Mutating an antibody Fv against a Streptomyces endonuclease VII domain-containing protein

The starting design is an antibody Fv that sits across the end of a helix and the following loop of its target, an endonuclease VII domain-containing protein from Streptomyces. All structures and outcomes here are computed, not measured: each effect comes from comparing predicted interfaces.

Target, possibly one domain of the protein: MHLYKITPEQYSQLLEAQGGVCAICGRPPEERKRLAVDHCHSTHVVRALLCTACNLTVGRYERYHEAVAAYLAAYGSGNPLLKP

Starting design: VH: DVQLQESGPSLVKPSQTLSLTCSVTGDVKTVQAWSWIRKFPGNRLEYMGYVLYFGGTRYNPSLKSRISITRDTSKNQYYLDLNSVTTEDTATYYCANGMGSYWGQGTLVTVSA VL: DIVLTQSPATLSVTPGNSVSLSCRASQSVSDKFHWYQQKSHESPRLLIKYASTLNSGIPSRFRGRGRGTRFRLSINSVETEDFGMYFCQQNKDGLATFGGGTKLEIK

HC and LC mark the antibody's heavy and light chains, each numbered sequentially. HC Q32 in CDR-H1 rests on target A17, and their backbones share a hydrogen bond. In CDR-H2, HC Y50 and L52 lie against target G26, with the tyrosine hydrogen bonding to its backbone. HC M99 in CDR-H3 covers target E16 and G19. Framework LC K49 forms a salt bridge with target E16, as does LC K92 in CDR-L3 with target E31. HC R58 and LC R67 sit near like charges, target R27 and R32 respectively.

1. HC Y50T replaces the tyrosine bonded to target G26, and HC G98S adds a side chain where CDR-H3 grazes target G19. The modelled interface is essentially unchanged, and the starting design remains the current lead. The threonine makes no lasting contact, while the serine still only grazes G19. The tyrosine's contacts seem dispensable here, unless the serine somehow compensates.

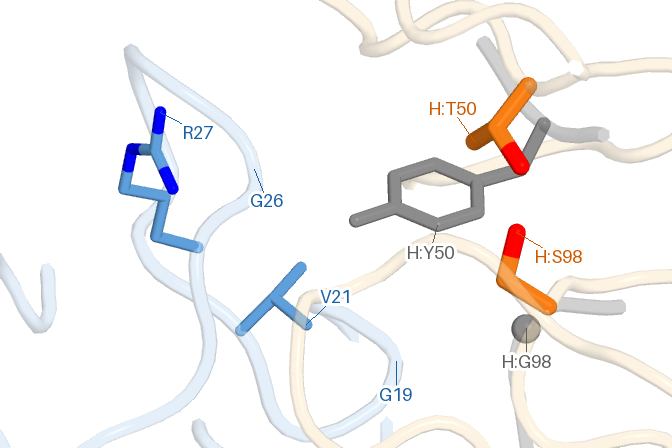
HC Y50T and G98S beside target G19, V21, G26 and R27, with old side chains gray, new ones orange and target residues blue. Each close-up shows one of several predicted models, with close polar atoms joined by dashes; the text goes by what most predictions agree on, which may be fewer bonds.

2. LC D93P changes a CDR-L3 aspartate that just brushes target P28. The predicted stability of the complex holds level, and the mutation is not kept. Proline brushes P28 equally lightly, which suggests that this position contributes little.

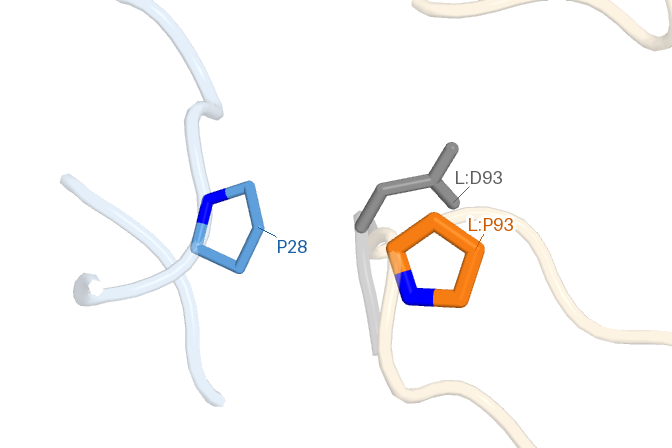
LC D93P next to target P28.

3. HC Q32T alters the residue on target A17, HC Y50E and L52T replace both side chains on target G26, and LC D93Y sits at the edge of target P28. The modelled interface deteriorates relative to the current lead. The Fv cannot be placed reliably, so its new contacts are unknown. Removing nonpolar surface from G26 may contribute, but the four effects cannot be separated.

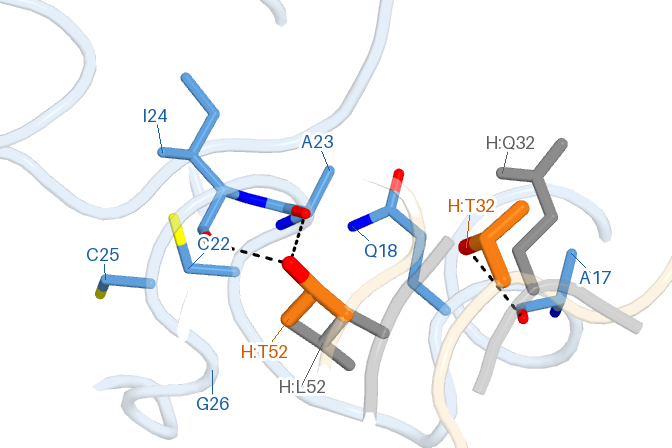
HC L52T and Q32T with target A17, Q18 and C22 through G26.

4. This design combines HC K29V and Q32M, respectively near and on target A17, with HC M99H over target E16 and G19, and LC Y50T, where the tyrosine skims target L15 and G20. Together they are predicted to destabilize the complex. No dependable binding mode emerges. Histidine may fit the helix end less well than flexible methionine, though any of the mutations could be responsible.

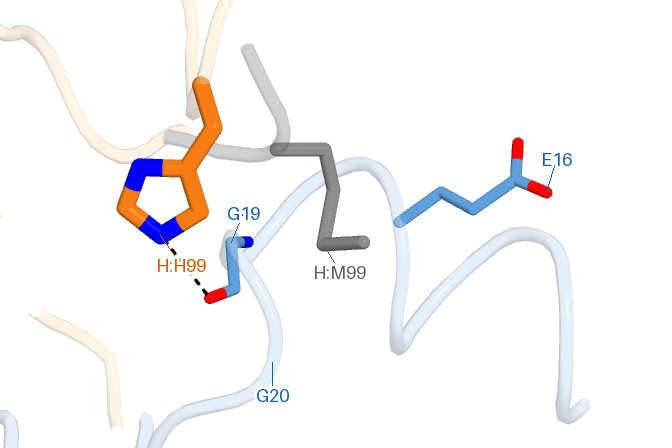
HC M99H facing target E16, G19 and G20.

5. HC Y50G removes the ring on target G26. With it come three mutations at glancing contacts: HC A33G by target A17 to G19, HC G56R by target I24, and LC D93N by target P28. The modelled interface deteriorates sharply, and the docking becomes uncertain. Two new glycines could loosen the binding loops, and the arginine adds bulk and positive charge to a CDR already close to target R27.

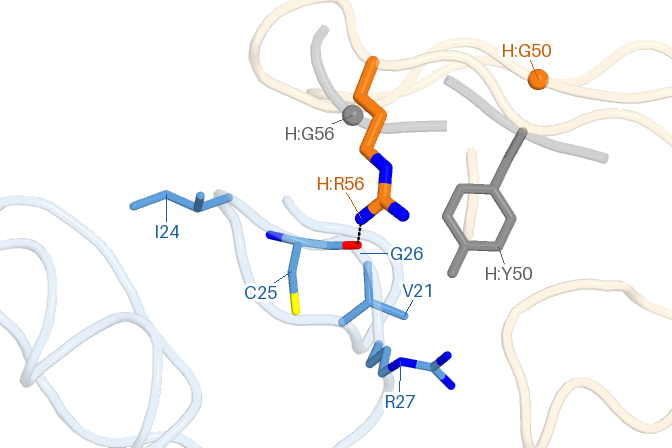
HC G56R and Y50G with target V21 and I24 through R27.

6. Four mutations fall in CDR-H2: HC L52S, F54Y, G56A and R58N. The original residues respectively lie on target G26, graze A23, graze I24 and approach R27. A large destabilization of the complex is predicted, with no trustworthy geometry to inspect. Any relief of the repulsion between arginines is apparently outweighed, perhaps by the loss of the leucine's packing.

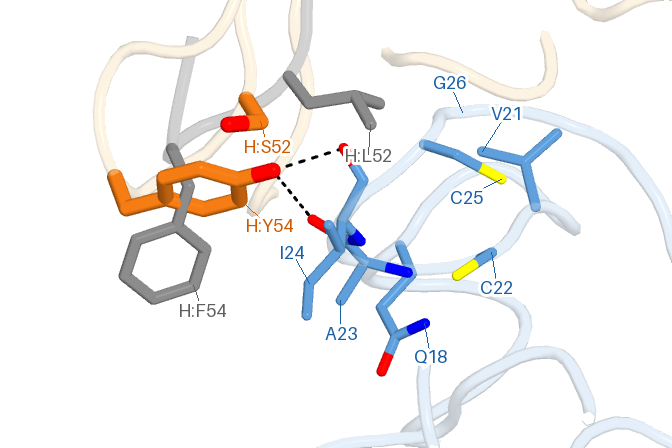
HC L52S and F54Y alongside target Q18 and V21 through G26.

7. HC Y50I replaces the tyrosine on target G26, while HC F54E, HC G98P and LC D93N change residues in faint contact with target A23, G19 and P28 respectively. The modelled interface deteriorates severely. The new contacts cannot be assigned, but proline may distort CDR-H3, and glutamate may be poorly suited to a nonpolar stretch of the target.

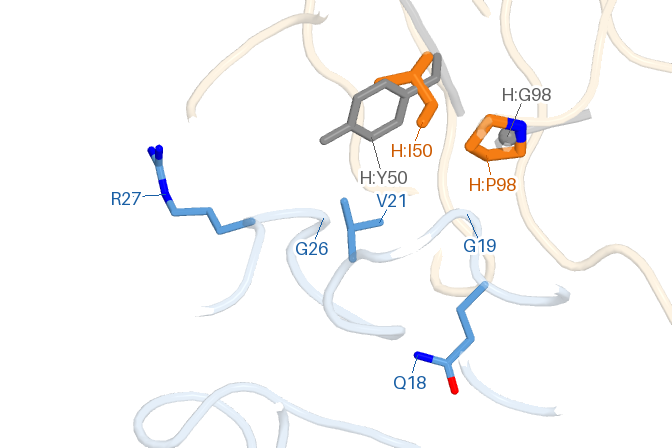
HC Y50I and G98P, laid onto the starting design's pose, near target Q18, G19, V21, G26 and R27.

8. HC L52D alone swaps the leucine on target G26 for a charged residue of similar size. This is predicted to destabilize the complex greatly, so the starting design is still the current lead. The Fv no longer settles into a clear position. A carboxylate against this loop would probably shed water without finding a compensating partner, which points to a need for nonpolar packing here.

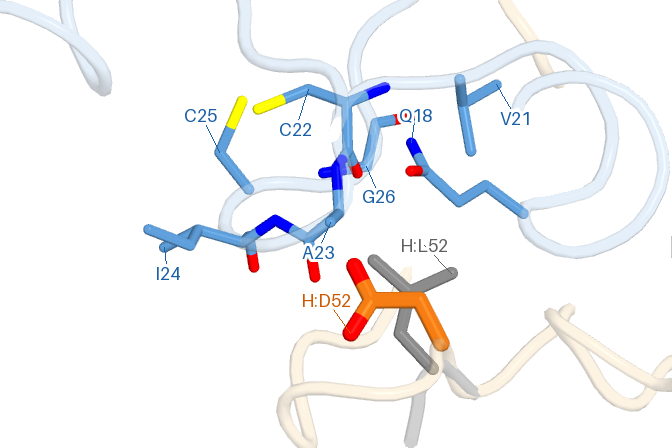
HC L52D, superimposed on the starting design's pose, with target Q18 and V21 through G26.

9. HC A33N enlarges an alanine that lightly meets target A17, Q18 and G19, and LC D93I replaces the aspartate near target P28. The modelled interface neither improves nor deteriorates appreciably, and both are left behind. The asparagine hydrogen bonds to the Q18 backbone and presses on Q18 and G19, HC R58 gains contact with target G26, and the isoleucine finds no steady partner. These added contacts do not explain the level result; the cost of burying a polar amide may offset them.

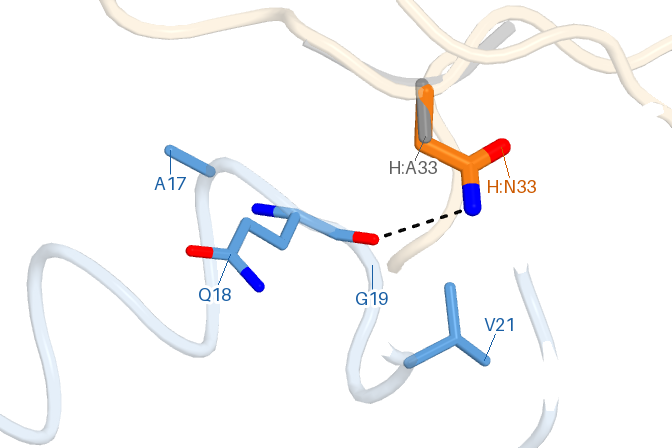
HC A33N beside target A17, Q18, G19 and V21.

10. HC G98K puts a long side chain where glycine grazes target G19, and LC K32R replaces a CDR-L1 lysine with no consistent target contact. The pair is predicted to stabilize the complex, and this design becomes the current lead. HC K98 lies along target G19 and V21, while LC R32 rests on target P29 and hydrogen bonds to its backbone. Lysine's methylenes plausibly fill a gap, and arginine offers extra reach and more hydrogen bond donors. Either or both could account for the gain.

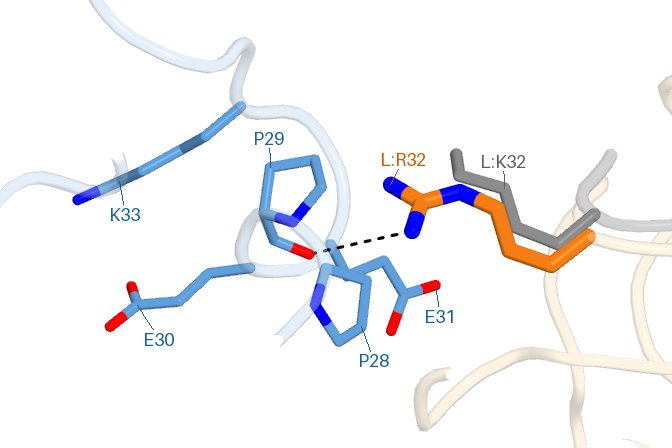
LC K32R with target P28 through E31 and K33.

11. HC L52I moves the branch point of a side chain that, in the current lead, contacts both target I24 and G26. The modelled interface improves, and the mutation is carried forward. Isoleucine keeps both contacts, and some distance away LC R32 gains a hydrogen bond to the backbone of target E30. The new shape may subtly reseat the loop while preserving the nonpolar character that aspartate lacks.

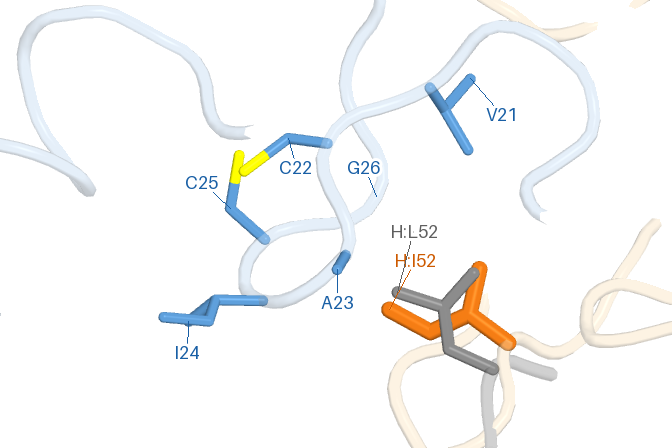
HC L52I against target V21 through G26.

12. HC Q32I changes the residue on target A17, and HC I52V shortens the one on target I24 and G26. HC F54L and LC Y50F alter rings that skim target A23 and target L15 and G20, respectively. The modelled interface deteriorates markedly, and the current lead stands. HC I32 retains the backbone bond but leans on target Q18 and A23, HC V52 trades I24 for A23, HC L54 meets I24, and LC F50 reaches target E16. Despite further new contacts elsewhere, LC R32 loses its hold on target P29 and LC S30 leaves target E31. The target may have shifted at the expense of CDR-L1.

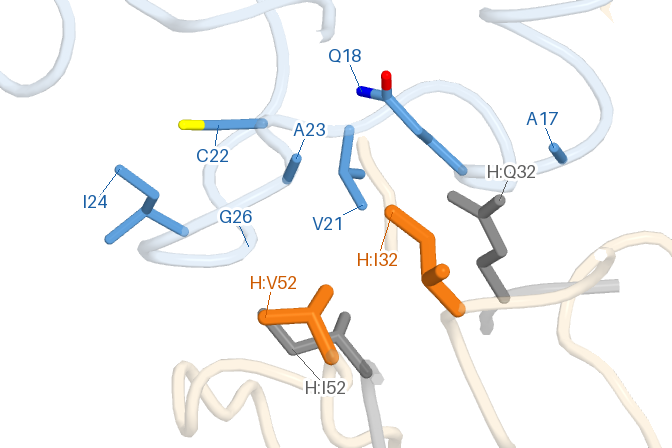
HC I52V and Q32I among target A17, Q18, V21 through I24, and G26.

13. HC Q32K replaces the glutamine on target A17, and HC G56V a glycine now without steady contact. LC S30G removes the side chain against target E31, and LC Y50W enlarges the ring skimming target L15 and G20. The combination is predicted to stabilize the complex, and all four join the current lead. HC K32 preserves the packing and backbone bond at A17, HC V56 reaches target C25, LC W50 lies on G20, and LC G30 only brushes E31. Glycine exposes flat backbone that suits a broad indole, so added packing is a reasonable explanation, although no mutation is isolated.

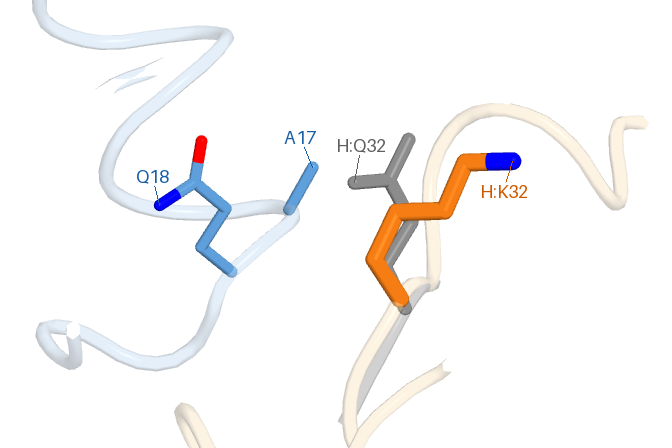
HC Q32K next to target A17 and Q18.

14. HC I52S replaces the isoleucine on target I24 and G26, HC R58G removes the arginine now lying against target R27, LC K49A deletes the salt bridge partner of target E16, and LC G94Y adds a ring where glycine grazes target P28. The predicted result is a strongly destabilized complex, and none is kept. No reliable arrangement is found. Losing nonpolar packing and a salt bridge together is a likely cause.

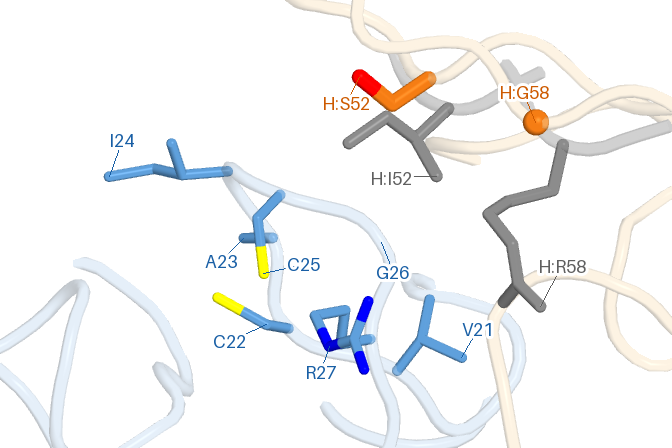
HC I52S and R58G with target V21 through R27.

15. HC K32R changes the lysine on target A17. HC T30H, A33R and F54W enlarge residues that lightly touch target A17, A17 and Q18, and A23, respectively. The modelled interface deteriorates substantially, leaving the current lead in place. The binding geometry is unresolved, but so much added bulk could crowd the helix end.

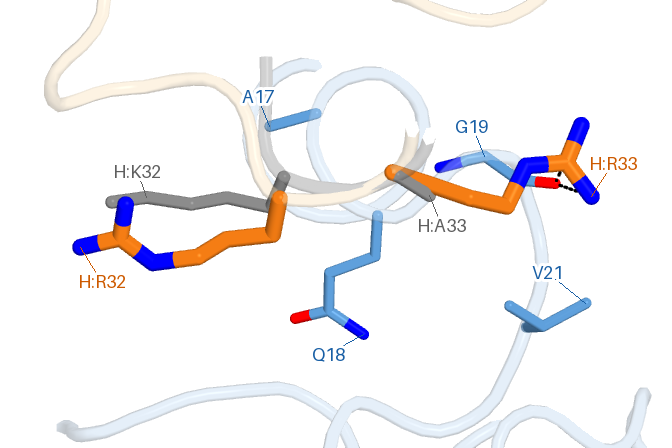
HC A33R and K32R near target A17, Q18, G19 and V21.

The best design overall is design 13, carrying HC Q32K, L52I, G56V and G98K with LC S30G, K32R and Y50W. Its interface is confidently modelled and greatly improved over the start.

Final design: VH: DVQLQESGPSLVKPSQTLSLTCSVTGDVKTVKAWSWIRKFPGNRLEYMGYVIYFGVTRYNPSLKSRISITRDTSKNQYYLDLNSVTTEDTATYYCANKMGSYWGQGTLVTVSA VL: DIVLTQSPATLSVTPGNSVSLSCRASQSVGDRFHWYQQKSHESPRLLIKWASTLNSGIPSRFRGRGRGTRFRLSINSVETEDFGMYFCQQNKDGLATFGGGTKLEIK

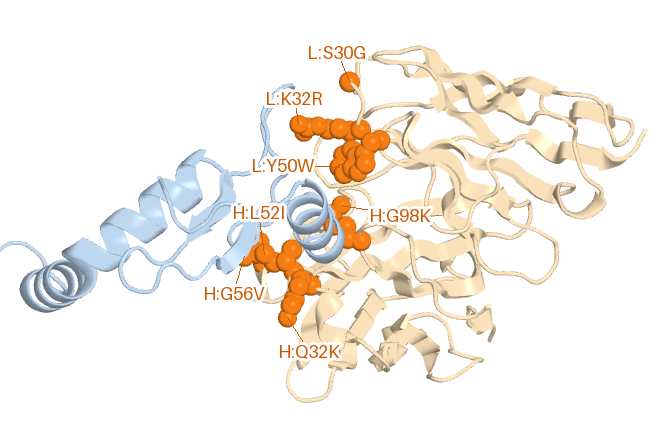
The whole final complex, with the target pale blue, the binder pale orange and side chains that differ from the start as orange spheres.

Against this target, the predictions favor a binder that packs closely along the glycine-rich loop and hydrogen bonds to exposed backbone. The clearest preference is for an aliphatic residue at HC 52 against target I24 and G26, with isoleucine ahead of leucine. Around it, the favored design places valine at HC 56 on target C25, long side chains at HC 98 and 99 around target G19, and a broad aromatic at LC 50 on target G20, though none of these is tested alone.

The polar anchors in the model are LC R32 on the backbone of target P29 and E30, LC K49 paired with target E16, and the HC 32 backbone on target A17, where glutamine and lysine both fit. LC 93 appears tolerant, and the HC Y50 hydrogen bond may be optional. The predictions argue against aspartate at HC 52 and, less directly, against small polar residues there, crowding CDR-H1, or gaining contacts elsewhere at the cost of the light chain's grip on target P29.